How do you grip a surface that is greasy in one spot and charged right beside it? This site on shikimate kinase, from an unclassified Candidatus Omnitrophota bacterium, combines a tyrosine and small hydrophobic side chains with a glutamate-rich helix, several basic residues and an accessible strand. A binder has to cover the nonpolar parts while compensating the polar ones for the water they lose.

The target sequence: MGTGKTRIGKMLAKRLNRPMVDVDRYIEVSAKKKISEIFRKDGEAFFRNLEKEAIHEICERQAIVITTGGGAALNPENLTTLKSSGWVVGLSASPETIYCRVKDSNHRPLLDGKDKLKEIERLLEIRKPYYEKADFYFETDGKSPAQMADIILKTLAGKI

The starting binder, a 123-residue nanobody: QVQLQESGGGLVQAGGSLRLTCALSERTSSTLLLGWFRQPPGKEREFVASLYWRKGTTHYTDSVKGRFTISRDNAENTLYLQMNSLKTEDTAVYYCAAIVLRPGGEVEDFSYWGQGTQVTVSS

Folding the sequences together gives this model.
């Protein structure tokens, strides 16, 4: 969520000469629906089951870069599946950094920046204990995607 | 490179059944997602069904739920579409499609397609 994981994932995949699969995109293509529509029509529980099944499907492959949505780690089974197939890298950013990366402008009136930022802080606090169970955990504040990719590759050197 | 070959199309009366087959040329370990699409006369190609290659999870467009079943046979590298209770509006060219992993590539959408097989449902 606003951590730049997709751009970092693309750079990792390029530098490793490996394919990349984004779990959310995989679900959207398989269902021919956007995730927002799946939530609205079928509910969050239905989406979380699809997410679990997609992760299982994707993790049957080796030598790939997988990117997930921010809520994926909240299901411990997903984290177990990911860790059993490879190295799990958690990425985080401060609430302020996430707010700046995520535009909230749509056609409808929006909450002020403090209310949006407070919601981001709440979500991060709920998710933090699950992200810290990753094999490696990195703060992305003040780093470009390229810089972050370099740091991750250096950490993974010899392990992959 | 993966190649897809559909077969099993033909003429059938409304209420009847057909089974479409899609043979894949490449090893199944690289295949992430398989699907069936159809192009009705004068219309754009539309989604019918998809299947996760290993897990077997399926999705269907609403108009075919309960009538069509997507399945696969891993040993034969084959995808199926069992079409029951066919209706005249099911008349279309049916296409098999796949997402396959490639080094240096990002998975974005179905990118491997067969040539299609005609299904005609008469009243």
């Amino acid at each position: 969520m606003g951590t730049g994981k997709t751009r970092i994932g693309k750079m990792l995949a390029k530098r490793l000469n490996r394919p990349m699969v984004d779990v959310d995109r995989y679900i959207e293509v398989s269902a021919k629906k956007k995730i927002s529509e799946i939530f609205r029509k079928d509910g969050e529980a239905f989406f979380r089951n699809l997410e679990k099944e997609a992760i299982h499907e994707i993790c049957e492959r080796q030598a790939i870069v997988i990117t997930t949505g921010g809520g994926a780690a909240l299901n411990p089974e997903n984290l177990t599946t990911l860790k059993s197939s490879g190295w799990v890298v958690g990425l985080s950013a401060s609430p302020e950094t996430i707010y700046c990366r995520v535009k909230d402008s749509n056609h409808r009136p929006l909450l002020d920046g403090k209310d949006k930022l407070k919601e981001i802080e709440r979500l991060l606090e709920i998710r933090k204990p699950y992200y810290e169970k990753a094999d490696f955990y990195f703060e992305t504040d003040g780093k470009s995607p390229a810089q972050m990719a370099d740091i991750i590759l250096k950490t993974l050197a010899g392990k992959i | 490179q993966v190649q897809l070959q559909e077969s099993g199309g033909g003429l059938v009366q409304a209420g009847g059944s057909l089974r479409l087959t899609c043979a894949l040329s490449e090893r199944t370990s690289s295949t992430l997602l398989l699907g069936w699409f159809r192009q009705p006369p004068g219309k754009e190609r539309e989604f019918v069904a998809s299947l996760y290659w290993r897990k077997g999870t399926t999705h269907y467009t609403d108009s075919v739920k309960g009538r069509f079943t997507i399945s696969r046979d891993n040993a034969e590298n084959t995808l199926y579409l069992q079409m029951n209770s066919l209706k005249t509006e099911d008349t279309a060219v049916y296409y098999c499609a796949a997402i396959v992993l490639r080094p240096g590539g990002e998975v974005e959408d179905f990118s491997y397609w067969g040539q299609g097989t005609q299904v005609t449902v008469s009243s």

All structures and binding effects here are computed, and none is measured. Residues are numbered sequentially along each chain rather than by an antibody scheme, and belong to the binder unless labelled as the target's. Each mutant is built on the best design so far, the incumbent, and compared with it.

The first mutant is Lys55Arg, in CDR2, where the lysine lies against target Glu57 and hydrogen-bonds to it through the backbone. In the modelled complex, this mutant binds more favorably than the starting design and becomes the incumbent. Arginine keeps those contacts, adds a salt bridge to target Glu53 and leans on target His56, while Asp109 picks up target Lys32. The broad guanidinium group probably suits this acidic helix.

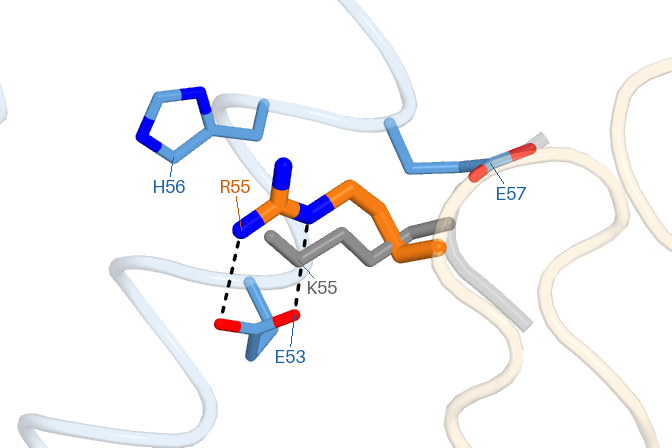
Lys55Arg beside target Glu53, His56 and Glu57, with the old side chain gray, the new one orange and target residues blue. Dashes in these pictures mark polar contacts in a single prediction; the text follows the consensus of the predictions, so the two can differ.

Glu108Asp shortens a CDR3 residue whose backbone hydrogen-bonds to target Arg25. Predicted affinity roughly matches that of the incumbent, which stays. Aspartate adds a salt bridge to that arginine, but losses elsewhere, including the bridge from Asp109 to target Lys32, may cancel the gain.

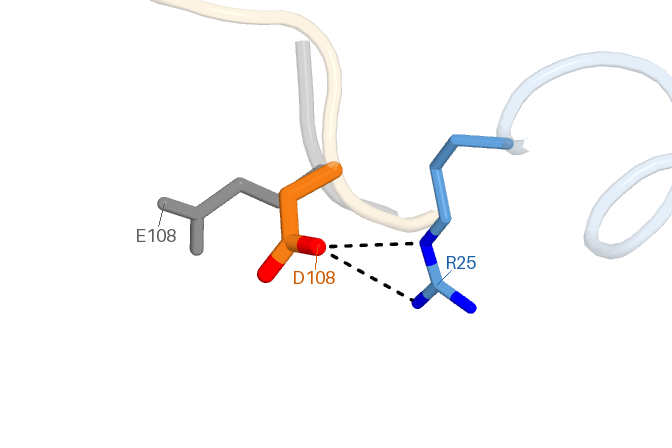
Glu108Asp beside target Arg25.

Ser29Ala + Tyr52Lys changes a CDR1 serine whose backbone bonds to target Arg61, and a CDR2 tyrosine nestled among target Tyr26, Ser30, Glu53, Ala54 and Glu57. With both installed, the binder is expected to be far inferior. No reliable pose emerges. Putting a charge in the tyrosine's snug seat could be costly, but the two mutations are not separated.

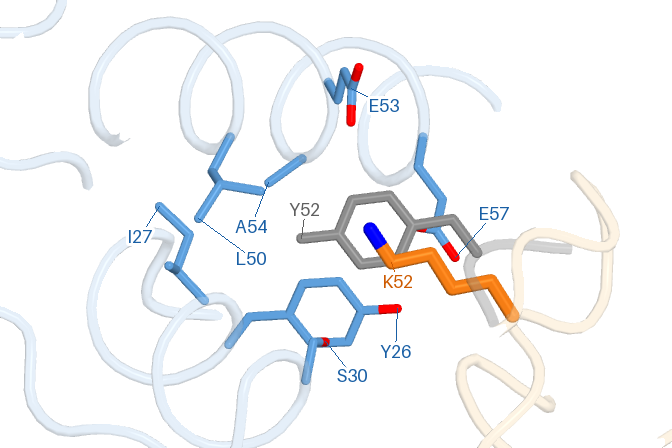
Tyr52Lys among target residues including Tyr26, Ser30 and Glu57.

Thr31Ser removes a methyl group from a CDR1 residue whose backbone bonds to target Arg61. For predicted binding, the change is strongly detrimental. The complex cannot be placed with confidence, so contacts offer no explanation. Perhaps threonine's branched side chain helps shape the loop.

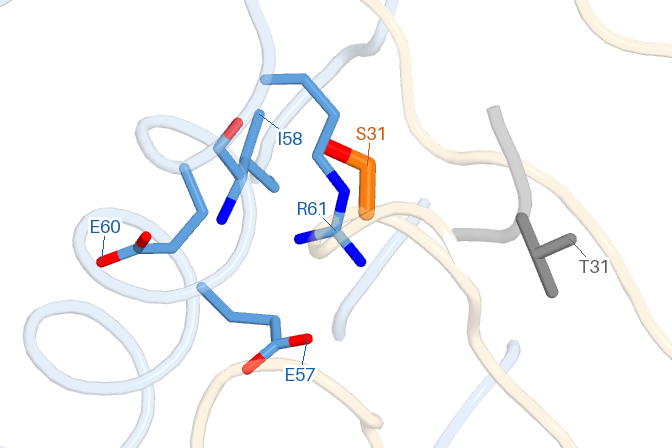
Thr31Ser laid onto the earlier pose, near target Glu57, Ile58, Glu60 and Arg61.

Trp53Arg + Gly104Tyr alters two residues that make backbone hydrogen bonds, the first from CDR2 to target Glu57 and the second from CDR3 to target Arg18. Computed binding stays put, as does the incumbent. Arg53 keeps its bond. Tyr104 gives up its own and rests on target Asn17 in place of Pro103, apparently an even trade.

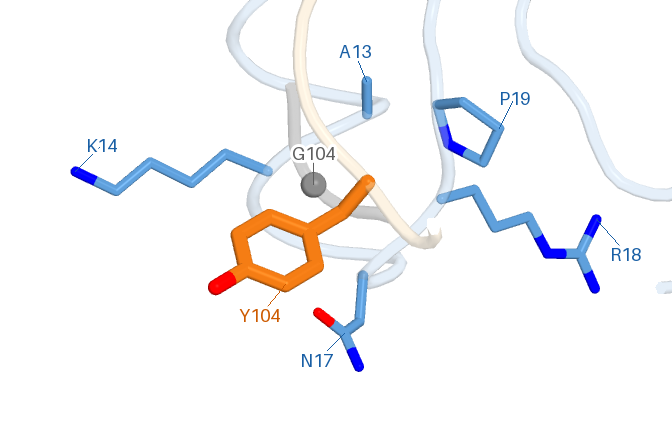
Gly104Tyr near target Asn17, Arg18 and Pro19.

Arg55Leu + Gly104Glu replaces the arginine bridging to target Glu53 and the glycine bonded to target Arg18. Predicted affinity is compromised. The pose shifts, taking Leu55 to target Asn75 and Glu104 to target Gly70, and contacts with target Tyr26 and Ser30 are lost. Losing the arginine plausibly loosens an anchor, though the glutamate may contribute.

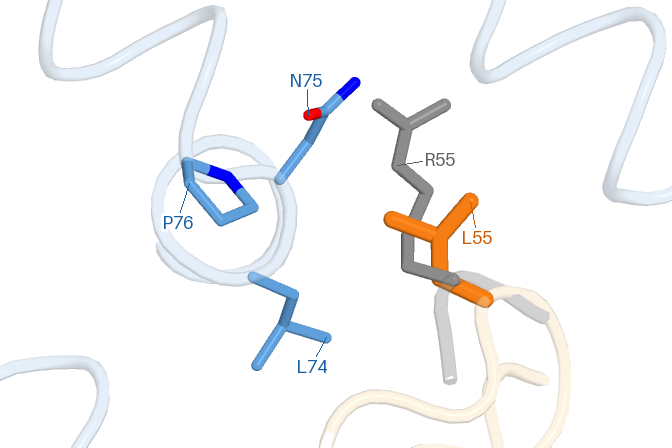
Arg55Leu near target Leu74, Asn75 and Pro76, with the old binder laid onto the new pose.

Tyr52Phe deletes the hydroxyl from a tyrosine that hydrogen-bonds to target Ser30. In the model, the mutant binds about as favorably as the incumbent and is not kept. The bond goes, but the ring retains its neighbors and also reaches target Leu50. Packing seems to matter more here than the hydroxyl.

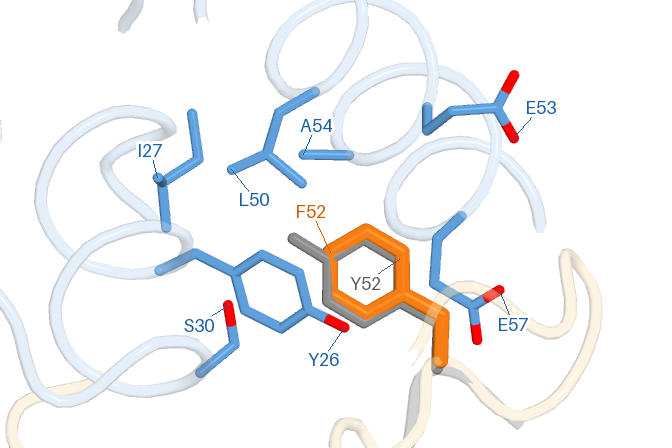
Tyr52Phe among target residues including Tyr26, Ser30 and Leu50.

Arg102Glu + Gly105Lys changes a CDR3 arginine that only grazes target Arg18 and Pro19, and a glycine paired backbone to backbone with target Met20. Predicted affinity increases, and both mutations are carried forward. Their own contacts are unchanged, so they don't explain the gain. Elsewhere, Arg54 forms a salt bridge with target Glu60, and Lys65 no longer sits close to the like charge of target Lys33.

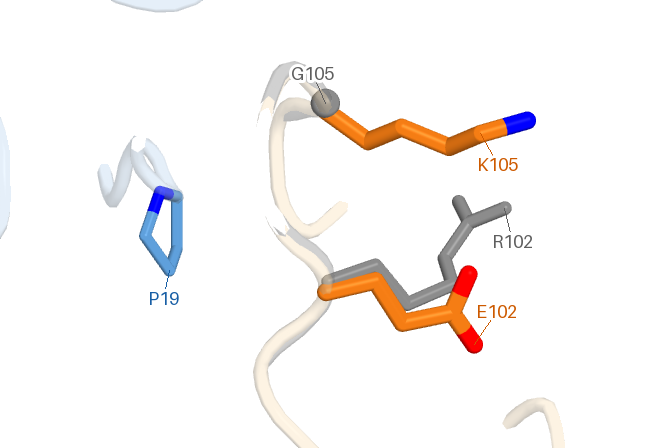
Arg102Glu + Gly105Lys near target Pro19.

Tyr52Met + Thr57Ile swaps the ring lying between target Tyr26 and the acidic helix, along with a CDR2 threonine hydrogen-bonded to target Glu53. With these installed, the binder is predicted to be about equivalent, so the incumbent holds. Methionine still touches target Tyr26, Ala54 and Glu57, and isoleucine rests against target Glu53. New hydrogen bonds from His59 to target Ser30 may offset the lost one.

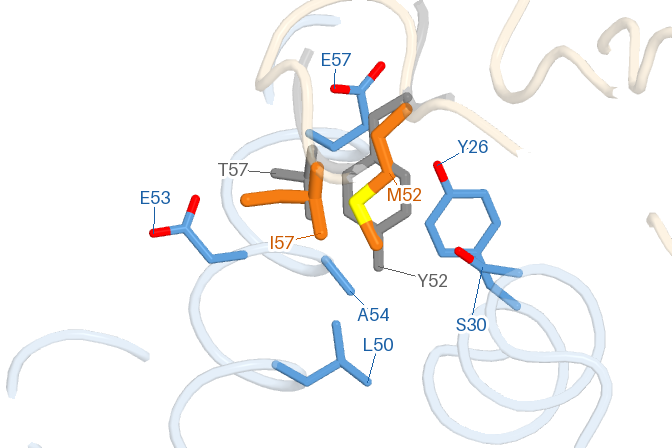
Tyr52Met + Thr57Ile near target Tyr26, Glu53, Ala54 and Glu57.

Ser50Arg enlarges a CDR2 serine that sits against target Ser30 and bonds to its backbone. For modelled binding, this is severely detrimental. Arginine preserves both contacts, but Leu32 loses its hold on target Val21 and Ile58 and its hydrogen bond to target Tyr26. The likely trouble is bulk, which is accommodated at CDR1's expense.

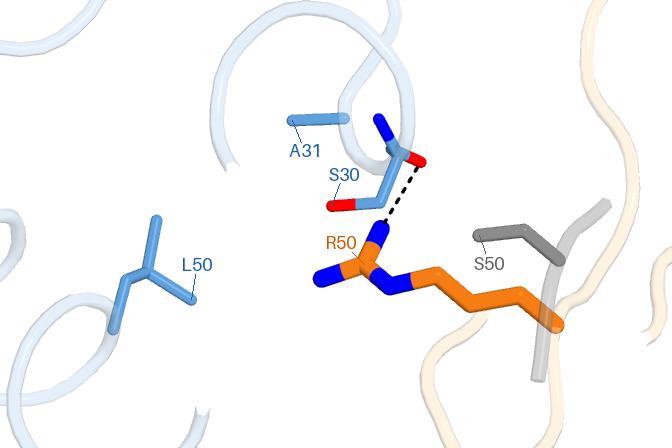
Ser50Arg beside target Ser30, Ala31 and Leu50.

Glu108Asp + Asp109Gly changes two CDR3 neighbors that hold target Arg25, by a backbone bond and a salt bridge respectively. Predicted binding stays about level, and neither is adopted. Gly109 hardly reaches the target, while Asp108 supplies a salt bridge to the same arginine. It seems either position can provide the charge.

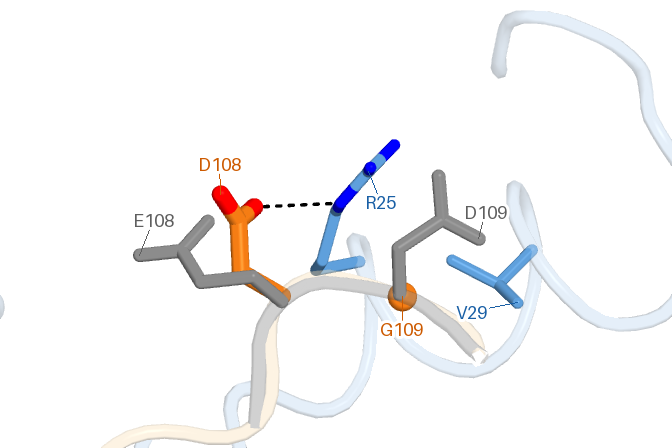
Glu108Asp + Asp109Gly near target Arg25 and Val29.

Tyr52Asn + Arg55Asp replaces the ring against target Tyr26 and reverses the charge paired with target Glu53. Computed affinity is badly compromised. Asn52 hydrogen-bonds to target Tyr26 but loses the ring's packing, and Asp55 lands near the like charge of target Glu57. Lost packing and repulsion could both be responsible.

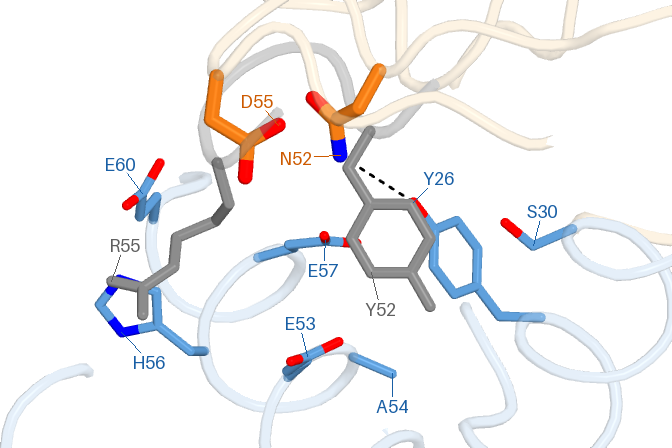
Tyr52Asn + Arg55Asp near target Tyr26, Glu53 and Glu57.

Ser29Asn + Glu108Tyr alters a serine that now just brushes target Arg61 and the glutamate whose backbone bonds to target Arg25. The modelled mutant binds about as favorably as the incumbent, which remains. Asn29 stays peripheral, and Tyr108 keeps the bond while lying against target Arg25. A contact made through the main chain probably explains why position 108 accepts such different residues.

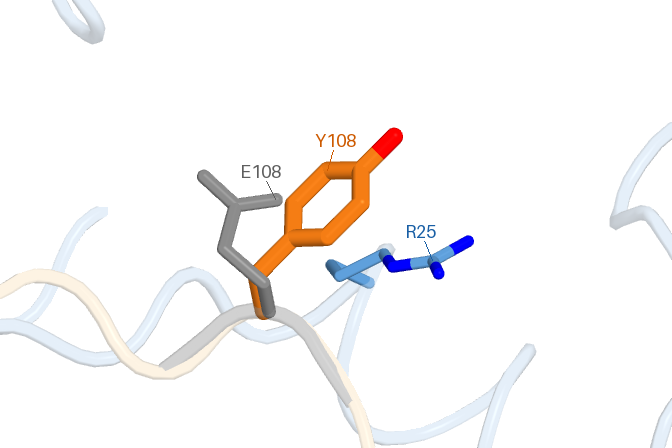
Glu108Tyr beside target Arg25.

Tyr52Met now comes alone, replacing the ring that touches target Tyr26, Glu53, Ala54 and Glu57. Predicted affinity is roughly matched, leaving the incumbent in place. Methionine reaches all the same residues, which suggests that a sizeable nonpolar side chain can do this job without being aromatic.

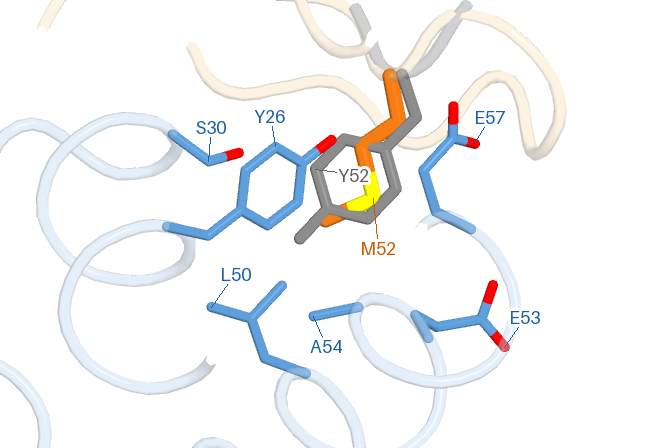
Tyr52Met among target residues including Tyr26, Glu53, Ala54 and Glu57.

Leu33Asn + Tyr52His changes that same ring and a CDR1 leucine resting on target Tyr26, Val29 and Ser30. With the pair installed, the binder is expected to be about equivalent, and it is not kept. Asn33 hydrogen-bonds to target Tyr26 and Ser30, while His52 bonds to target Tyr26 and covers less of the acidic helix. The new polar contacts may balance the reduced packing.

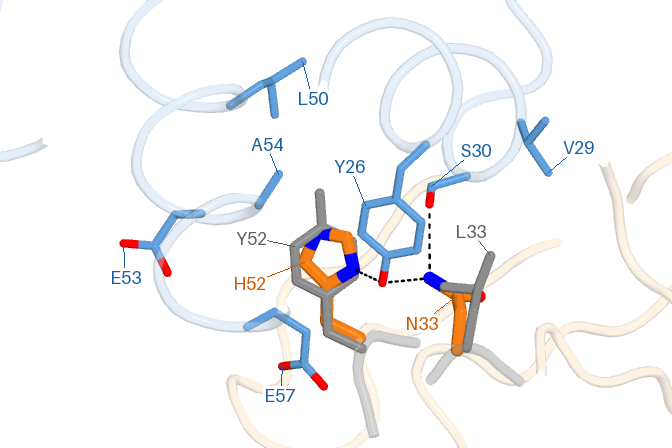
Leu33Asn + Tyr52His near target Tyr26, Val29, Ser30 and Glu57.

Thr31Val + Leu33Asn changes the threonine whose backbone bonds to target Arg61 and, again, the leucine on target Tyr26, Val29 and Ser30. For predicted binding the pair is beneficial, and it becomes the incumbent. Val31 keeps the backbone bond, Asn33 bonds to target Tyr26 and Ser30, and framework Phe37 and Phe47 gain contacts with target Lys32 and Ala31 respectively. Valine shares the branching that serine lacks, which fits a role in loop shape, but neither mutation is tested alone.

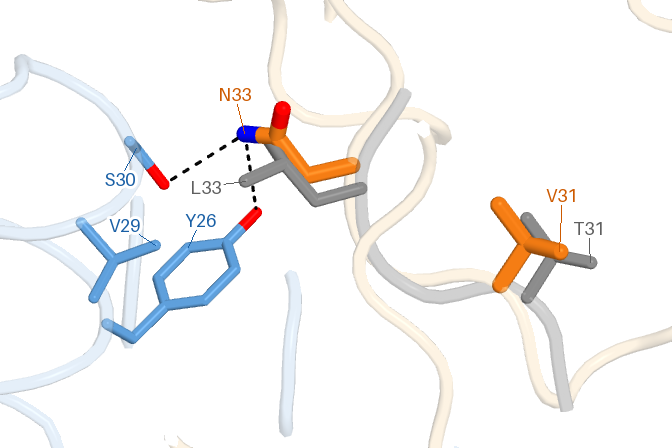
Thr31Val + Leu33Asn near target Tyr26, Val29 and Ser30.

Tyr52Lys + Pro103Val replaces the ring between target Tyr26 and the acidic helix, plus a CDR3 proline resting on target Asn17. Predicted binding goes down sharply. Valine keeps the proline's contact. Lys52 forms a salt bridge with target Glu57 but abandons the ring's other neighbors, and CDR1 loses contacts with target Val21 and Tyr26. The charge pair probably cannot repay the lost packing, although removing proline could also matter.

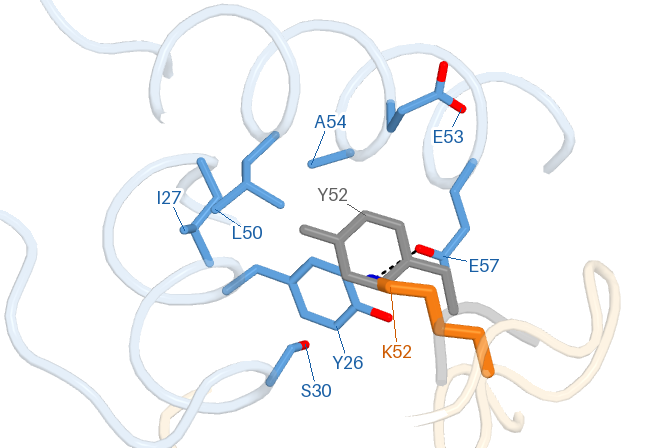
Tyr52Lys near target Tyr26, Ala54 and Glu57.

The best design overall carries Thr31Val + Leu33Asn + Lys55Arg + Arg102Glu + Gly105Lys. It is predicted to bind far better than the starting nanobody, with a confidently modelled interface.

Its sequence: QVQLQESGGGLVQAGGSLRLTCALSERTSSVLNLGWFRQPPGKEREFVASLYWRRGTTHYTDSVKGRFTISRDNAENTLYLQMNSLKTEDTAVYYCAAIVLEPGKEVEDFSYWGQGTQVTVSS

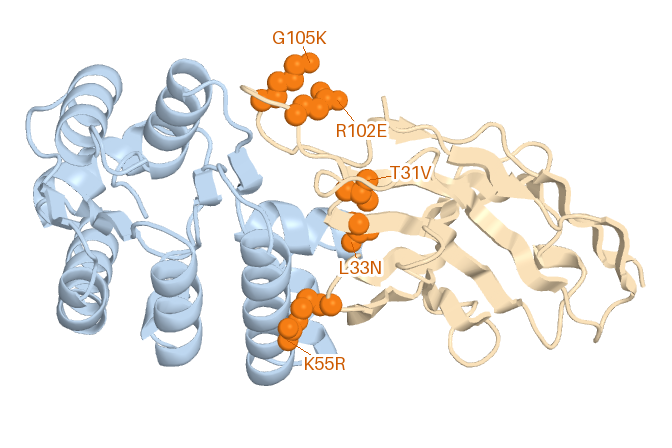
The whole final complex, with the target pale blue, the binder pale orange and side chains that differ from the start as orange spheres.

So what does this target want? At the center, the predictions favor a large, uncharged side chain at binder position 52, between target Tyr26 and the acidic helix. Tyrosine, phenylalanine and methionine all serve, as does histidine alongside Asn33. Along that helix they favor positive charge, with Arg55 facing target Glu53 and Arg54 facing target Glu60. In CDR1 they favor branched Val31 together with hydrogen-bonding Asn33, flanking Leu32 as it sits on target Val21 and Tyr26. CDR3 holds target Arg18, Met20 and Arg25 largely through its backbone and accepts more varied side chains, with Glu102 and Lys105 favored as a pair.

The predictions argue against arginine's bulk at position 50 and against serine at 31. Less directly, because the evidence comes from double mutants, they also disfavor lysine or asparagine at 52 and leucine or aspartate at 55. A new salt bridge appears to be a poor bargain if it costs the packing around target Tyr26.